The target is an S-protein homolog from Arabidopsis suecica.

Target sequence: MNHLIVFMLVISMYFGSSEAIKCTKTILGFENKLGPGRILTVDNSGSESIVKFNQKPHVFTVTRGIIPINFYLYQGPYEFHLVVPLEANVPSCDVLRLWTAKNDGVYNGATFVGKWVKY

Starting nanobody (VHH) binder, numbered sequentially along the chain: QVQLQESGGGLVQAGGSLRLSCAASGNTSGITSMGWYRQAPGKEREFVAGIRPYRILYADSVKGRFTISRDNAKNTVYLQMNSLKPEDTAVYYCAAIDGLIRERYWGQGTQVTVSS

Backbone model:
């Protein structure tokens, strides 16, 4: 008997036979890697948060749902509109979702999201 | 995919007022920011005023004299220019940013001339 096939079957039965843990909250983090003296501003519905270079990530704890949350990121003359899906029914409540501001654009983890737009 | 049309420019005496308008058309659902720049002869284009989703910005040279506002139902931004000076003479350009696709659009410009 192939142990990989049995393992994948057990994994599938475990997830299929147990109710998904309802996680009602998620943690959204913002990190500034722009360079010394550079400021990242994170705007959520008019509430601005200042994130200094290499500061510990600034976090928002938000309720999950089907309506995405909007963030507007600013640095110098640049802006970025970030639309964050608020996923429902995930296996863990403590997963930090991290966005990083770099000079070439915004990253989600290692994934490039897009370039800044100069205003 | 977005077209910007300025209007309201013209000739005005120093100390006078003008109101510029910029109407956006086309696929405007992603526009996050709109604003005004100006370019005087022989100079580089400079920022005048802008509206972000939750913030209004002015160049120092126009603070207290110019007011930017936005009518979201008409996709139109306005620049009320009061206490005009000869140094305000320039071509005024409307700009818009679609934050979803990260594109910037320019209008064709409208001439403002302030005489003494």
């Amino acid at each position: 008997m192939n142990h990989l096939i049995v393992f994948m079957l057990v994994i599938s039965m475990y997830f299929g036979s147990s109710e998904a843990i309802k996680c009602t909250k998620t943690i959204l983090g913002f990190e500034n890697k722009l360079g010394p003296g550079r400021i990242l501003t994170v705007d959520n519905s008019g509430s601005e948060s200042i994130v200094k270079f290499n500061q510990k990530p600034h976090v928002f704890t938000v309720t999950r749902g089907i309506i995405p949350i909007n963030f507007y990121l600013y640095q110098g003359p640049y802006e970025f509109h970030l639309v964050v899906p608020l996923e429902a029914n995930v296996p863990s409540c403590d997963v930090l979702r991290l966005w990083t501001a770099k000079n070439d654009g915004v990253y989600n983890g290692a994934t490039f999201v897009g370039k800044w737009v100069k205003y | 995919q977005v077209q910007l049309q300025e209007s309201g420019g013209g000739l005005v005496q120093a100390g006078g007022s003008l109101r510029l308008s910029c109407a956006a058309s086309g696929n405007t659902s992603g526009i996050t920011s709109m604003g005004w720049y100006r370019q005087a002869p022989g100079k580089e284009r400079e920022f005048v005023a802008g509206i972000r989703p939750y913030r209004i910005l002015y160049a120092d040279s126009v603070k207290g004299r110019f007011t930017i506002s936005r009518d979201n139902a008409k996709n139109t931004v306005y620049l009320q220019m009061n206490s005009l000076k000869p140094e305000d003479t320039a071509v005024y350009y409307c700009a818009a940013i679609d934050g979803l696709i990260r594109e910037r659009y320019w209008g064709q410009g409208t001439q403002v001339t302030v005489s003494s």

All structures and effects on binding described here are computational predictions, not measurements.

Under methionine 34 to tryptophan and arginine 102 to tyrosine, the binder's predicted affinity moves downward. Met34 in CDR1 makes a backbone hydrogen bond to target Tyr119, which Trp34 only grazes. In CDR3, Tyr102 lies against target Phe80 and Val117 as the arginine does, and binder Leu57 picks up a contact with Tyr119. The lost hydrogen bond or the lost charge may be responsible, and the starting design remains the baseline.

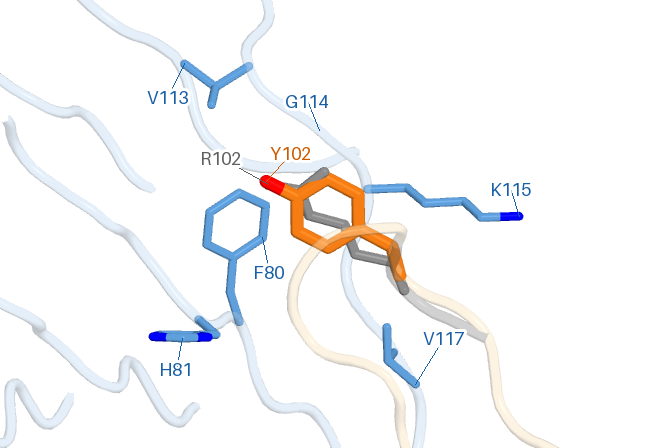
Arginine 102 to tyrosine near target Phe80 and Val117, with the old side chain in gray, the new one in orange and target residues in blue. In every panel, a dashed line is a polar contact in that particular model; the text follows the consensus of the predictions, so the two can differ.

Predicted engagement of the target by the candidate with arginine 52 to histidine and arginine 55 to glutamate wanes sharply. In the baseline these CDR2 arginines form salt bridges, Arg52 with target Glu79 and Arg55 with target Glu48, and Arg52 also rests on target Tyr74. The candidate cannot be placed reliably on the target. Charge is a plausible cause, since histidine is short and mostly neutral, and Glu55 would face another acid. Neither substitution is kept.

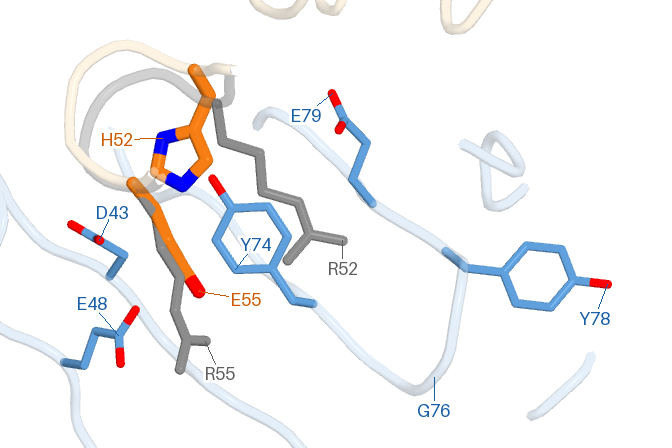
Arginine 52 to histidine and arginine 55 to glutamate, overlaid on the baseline pose near target Glu48, Tyr74 and Glu79.

With glycine 99 to leucine and arginine 102 to tyrosine, the modelled binder appears to bind the target far less tightly. Baseline Gly99 only brushes target His81, while Arg102 leans on target Phe80 and Val117. No dependable pose emerges for the candidate. Tyr102 allows a defined pose when paired with Trp34, so Leu99 may be crowding the interface or restricting a CDR3 bend that needs glycine, though it is not tested alone. The baseline stands.

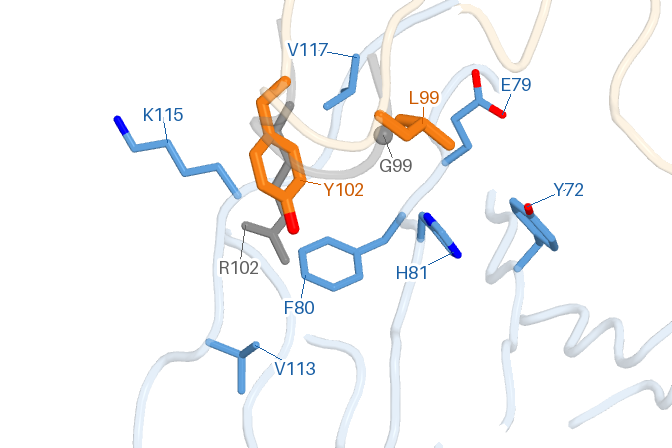
Glycine 99 to leucine and arginine 102 to tyrosine, with target Phe80, His81 and Val117.

Changing arginine 55 to lysine and leucine 100 to lysine within the binding region is predicted to favor binding to the target. Lys55 preserves the positive charge and the salt bridge to target Glu48. Leu100 sits against target His81, whereas Lys100 hardly meets it. Elsewhere, binder Leu57 gains contact with target Tyr119, and binder Met34 loses its backbone hydrogen bond to that residue. These contacts do not readily explain the gain, although lysine may suit a partly exposed position better than leucine. Both substitutions enter the baseline.

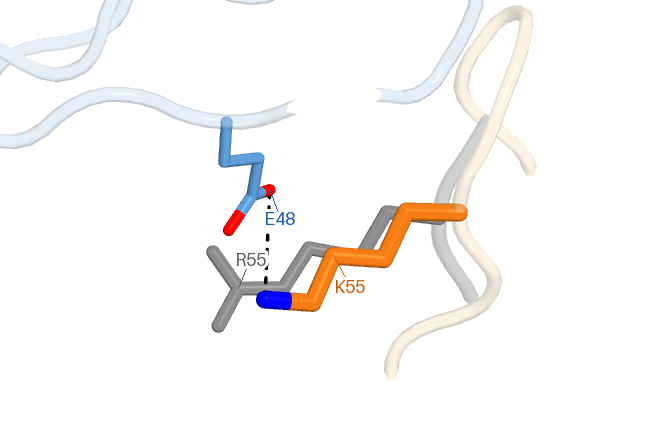
Arginine 55 to lysine beside target Glu48.

Following proline 53 to leucine and lysine 55 to leucine, the binder is expected to bind the target much more weakly. Baseline Pro53 rests on target Tyr72 and Lys55 pairs with target Glu48, but the candidate's placement is uncertain. Leucine cannot form that salt bridge, and replacing the rigid proline may also loosen CDR2. The baseline is unchanged.

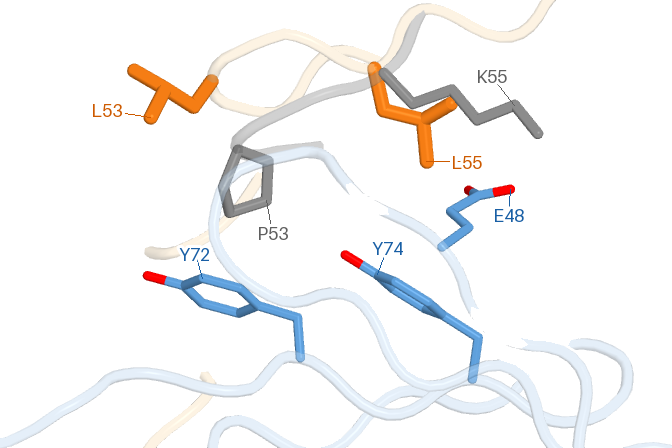
Proline 53 to leucine and lysine 55 to leucine, overlaid on the baseline pose near target Glu48, Tyr72 and Tyr74.

For threonine 32 to glycine and arginine 104 to asparagine, the computed result is weaker binding. Thr32 touches target Tyr72 and His81 and hydrogen bonds to target Glu79, while Gly32 holds no consistent contact. Arg104 lies along target Lys118 and hydrogen bonds to the backbone there and at Tyr119; Asn104 keeps only the Lys118 bond. Contacts also shift nearby: binder Ala95 and Trp106 replace Arg52 and Leu57 in packing against Tyr119, and binder Arg102 trades a backbone bond at target Val113 for contact with target Gly114. The gains apparently do not offset the losses, and the candidate is dropped.

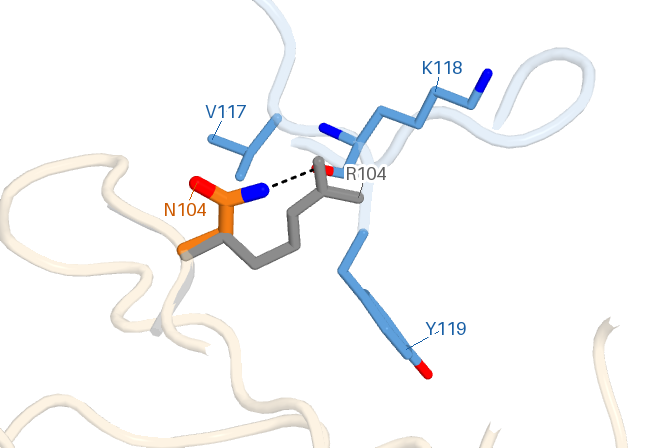
Arginine 104 to asparagine beside target Val117, Lys118 and Tyr119.

Under arginine 52 to glycine and tyrosine 54 to histidine, predicted affinity moves steeply downward. In this baseline, Arg52 contacts target Tyr74 and Tyr119 and hydrogen bonds to the latter, while Tyr54 covers target Asp43, Ser45, Gly46 and Tyr72. The candidate has no well-defined binding mode. Removing one side chain and shrinking the other probably takes too much contact surface from CDR2, and neither change is retained.

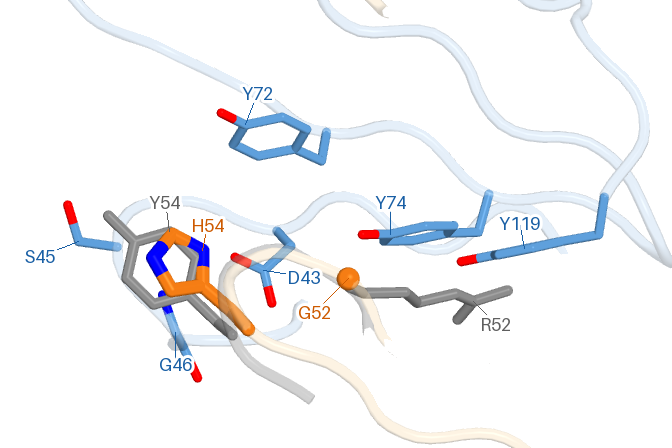
Arginine 52 to glycine and tyrosine 54 to histidine, with target Asp43, Tyr72, Tyr74 and Tyr119.

Modelled engagement by the candidate with arginine 52 to valine and isoleucine 97 to serine falls off greatly. Baseline Ile97 in CDR3 nestles among target Glu79, Val117 and Tyr119. The new contacts cannot be assigned with confidence, but a small polar serine would probably fill that space poorly, and valine lacks the reach and hydrogen bonding of Arg52. The baseline stays in place.

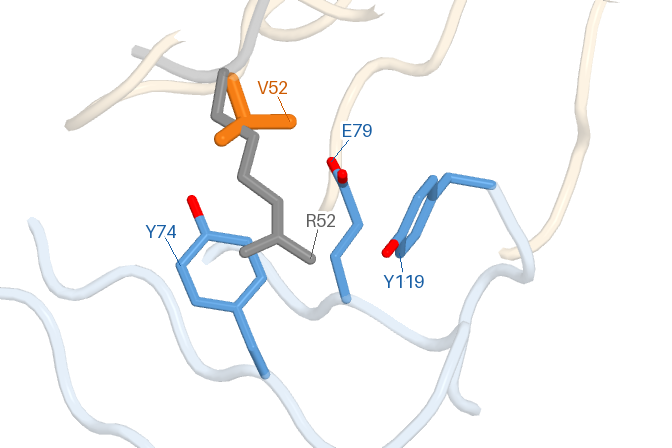
Arginine 52 to valine, overlaid on the baseline pose near target Tyr74, Glu79 and Tyr119.

With leucine 57 to aspartate and arginine 102 to glutamate, the binder is predicted to hold the target far less tightly. Baseline Leu57 touches target Tyr119, and Arg102 runs along target Phe80 and Val117 while hydrogen bonding to the backbone of target Val113. The candidate finds no convincing orientation. Aspartate is a poor partner for an aromatic face and glutamate cannot donate arginine's hydrogen bond, so either could contribute. Both are discarded.

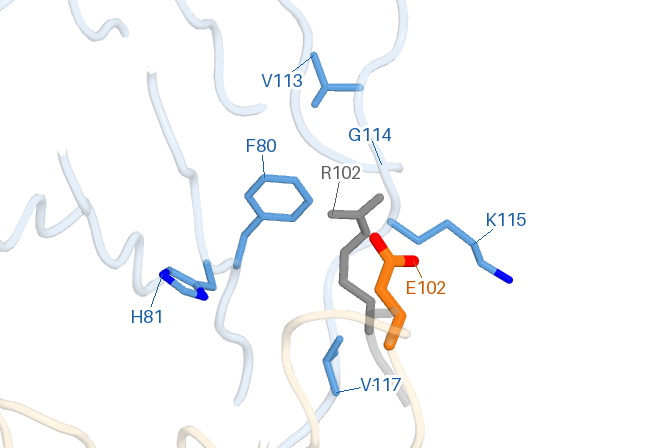
Arginine 102 to glutamate near target Phe80, Val113 and Val117.

Changing threonine 32 to isoleucine and arginine 104 to serine favors binding in the prediction. Ile32 gives up threonine's hydrogen bond to target Glu79 but stays against target Tyr72 and His81, where a larger nonpolar side chain may suit the rings. Ser104 retains the bond to the backbone of target Lys118 and now rests against target Tyr119 instead of bonding to its backbone.

Around them, binder Arg52 leaves its packing on Tyr119 and regains its salt bridge with Glu79, binder Ala95 meets Tyr119, and binder Ile97 reaches Lys118. In the framework, Tyr37 loses its hydrogen bond to the Tyr119 backbone and Phe47 loses contact with that residue. The benefit may come from this wider resettling and cannot be assigned to one substitution. Both join the baseline.

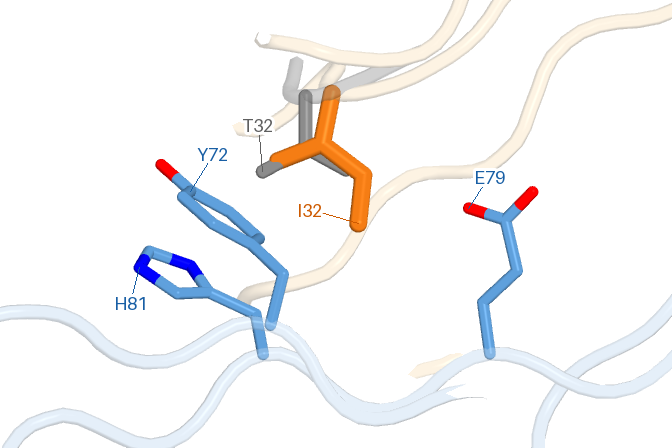
Threonine 32 to isoleucine beside target Tyr72, Glu79 and His81.

Following alanine 96 to histidine and arginine 102 to serine, the modelled binder binds much more weakly. Baseline Arg102 now spans target Phe80, Gly114, Lys115 and Val117, while Ala96 only skims target Tyr119. The candidate's position on the target is unresolved. Serine is likely too short to cover that patch, and a bulky histidine could disturb the base of CDR3. The baseline holds.

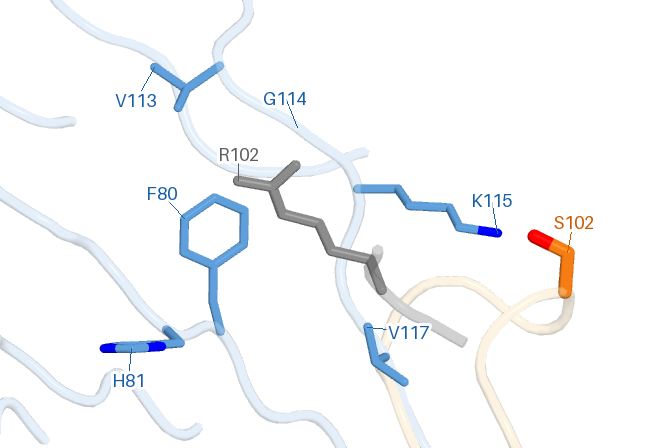
Arginine 102 to serine, overlaid on the baseline pose near target Phe80, Gly114, Lys115 and Val117.

For tyrosine 54 to aspartate and serine 104 to arginine, the computation gives far weaker binding. Baseline Tyr54 lies over target Asp43, Ser45, Gly46 and Tyr72, and Ser104 engages target Lys118 and Tyr119. No trustworthy complex is obtained. Since earlier baselines accommodate Arg104, suspicion falls mainly on Asp54, which removes the ring and would put a negative charge near Asp43. Neither substitution carries forward.

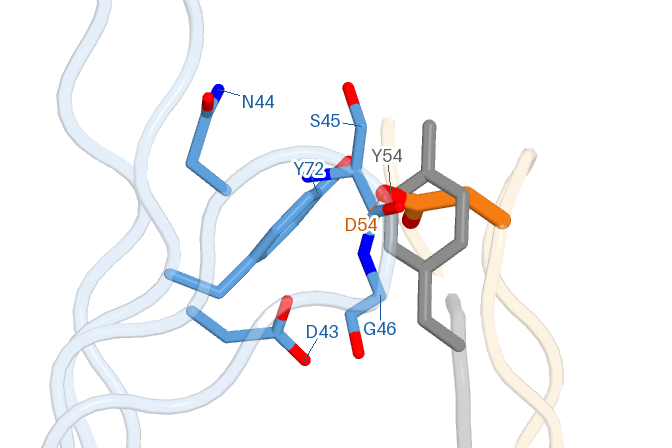
Tyrosine 54 to aspartate near target Asp43, Ser45, Gly46 and Tyr72.

Under serine 33 to valine and tyrosine 54 to tryptophan, expected affinity drops a long way. Baseline Ser33 hydrogen bonds to target Glu79, which a valine side chain cannot do. Tryptophan remains aromatic but may be too large for Tyr54's place against the target loop at Ser45 and Gly46. With the pose uncertain and the changes paired, these explanations cannot be separated, and the baseline is kept.

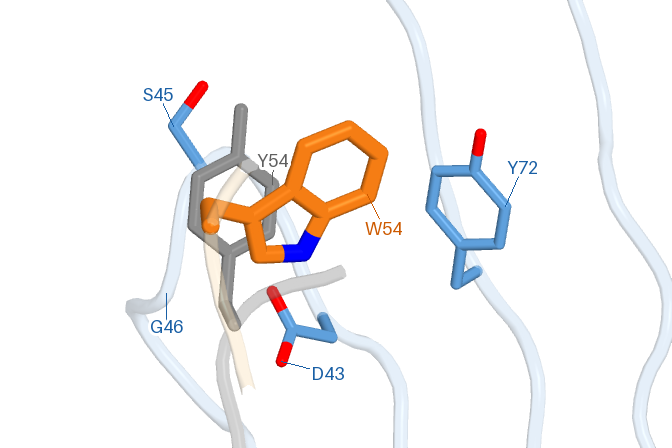
Tyrosine 54 to tryptophan near target Asp43, Ser45, Gly46 and Tyr72.

Predicted engagement by the candidate with isoleucine 32 to phenylalanine and alanine 95 to serine wanes severely. Phe32 meets target Tyr72 and His81 as Ile32 does, but Ser95 does not maintain alanine's contact with target Tyr119. Binder Ile97 also slips off target Lys118, and binder Ser104 off Tyr119. CDR3 thus seems to loosen its grip on the target's C-terminal end, perhaps because the larger ring shifts the binder or because serine is too polar at its site. The candidate is set aside.

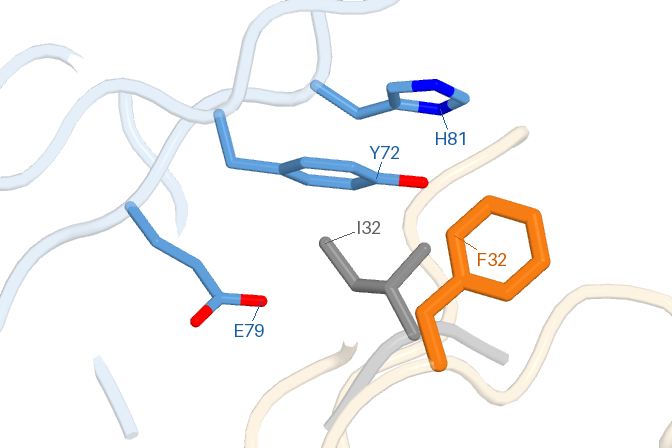
Isoleucine 32 to phenylalanine beside target Tyr72, Glu79 and His81.

With lysine 55 to asparagine and isoleucine 97 to tyrosine, the binder appears in the prediction to bind far less tightly. Baseline Lys55 forms a salt bridge with target Glu48, and Ile97 fits among target Glu79, Val117, Lys118 and Tyr119. The candidate does not settle into a reliable pose. Neutral asparagine forfeits the charge pair, and tyrosine may overfill the isoleucine's space. The baseline does not change.

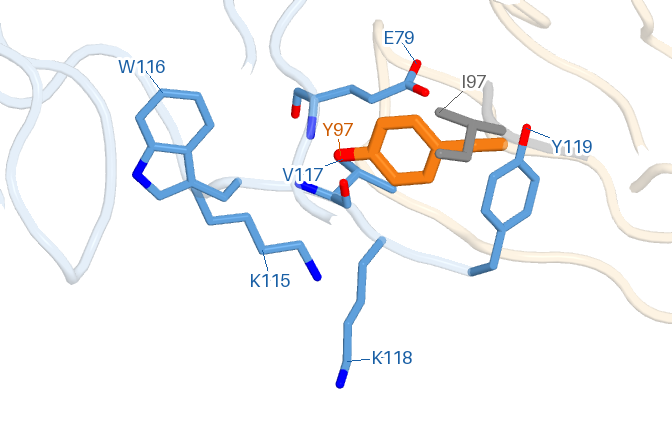
Isoleucine 97 to tyrosine, overlaid on the baseline pose near target Glu79, Val117, Lys118 and Tyr119.

Following tyrosine 54 to aspartate and arginine 102 to lysine, the binder is computed to bind much more weakly. Its placement is too doubtful to define new contacts. Asp54 again puts an acid in place of the ring next to target Asp43, a plausible reason why both candidates carrying it fare poorly. Lys102 keeps the charge but lacks the flat guanidinium group that may help Arg102 cover the target around Phe80 and Val117; its effect alone is unknown. Neither is adopted.

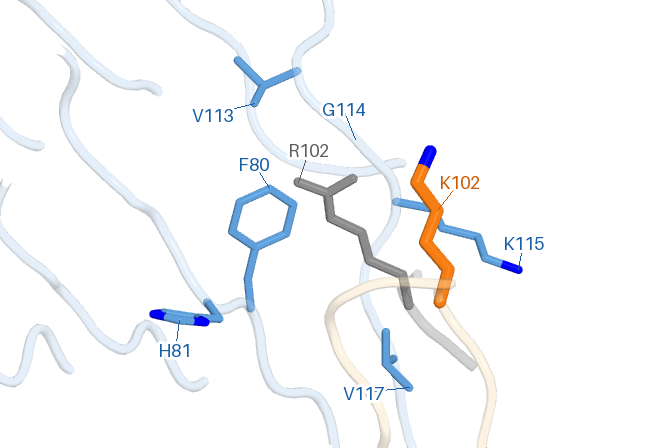
Arginine 102 to lysine, overlaid on the baseline pose near target Phe80, Gly114, Lys115 and Val117.

The best design overall carries threonine 32 to isoleucine, arginine 55 to lysine, leucine 100 to lysine and arginine 104 to serine. It is predicted to bind far better than the starting design, with a confidently modelled interface.

Final sequence: QVQLQESGGGLVQAGGSLRLSCAASGNTSGIISMGWYRQAPGKEREFVAGIRPYKILYADSVKGRFTISRDNAKNTVYLQMNSLKPEDTAVYYCAAIDGKIRESYWGQGTQVTVSS

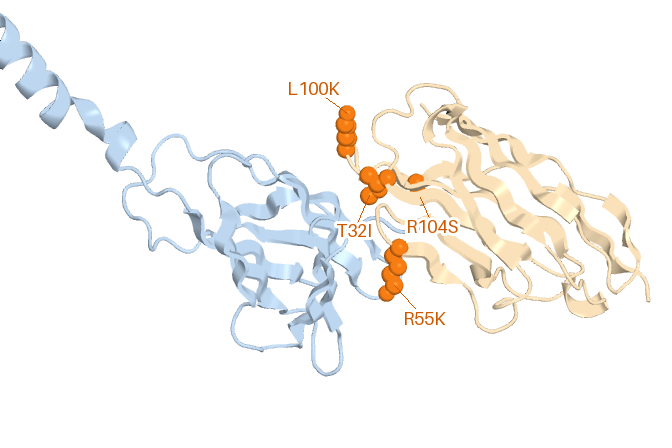
The whole final complex, with the target in pale blue, the binder in pale orange and the side chains that differ from the start as orange spheres.

The predictions favor a binder that meets the target's acidic strand residues with positive charges and hydrogen bond donors: Arg52 and Ser33 for target Glu79, and Lys55 for target Glu48. Around target Tyr72, they favor a medium-sized branched side chain at binder position 32, proline at 53 and tyrosine at 54. At the target's C-terminal end, they favor compact nonpolar residues at binder positions 95 and 97 and a small hydrogen bonding residue at 104, with framework Tyr37 and Trp106 against target Tyr119. Binder Arg102 supplies a long side chain across target Phe80 and Val117, and binder Glu103 pairs with target Lys115. Binder position 100 accepts lysine and seems to need little contact.

The predictions disfavor candidates that remove positive charge from CDR2 or add acids there, replace binder Tyr54, Ile97 or Arg102, or put glycine or phenylalanine at position 32. Because every candidate pairs two substitutions, these preferences for individual positions remain inferences.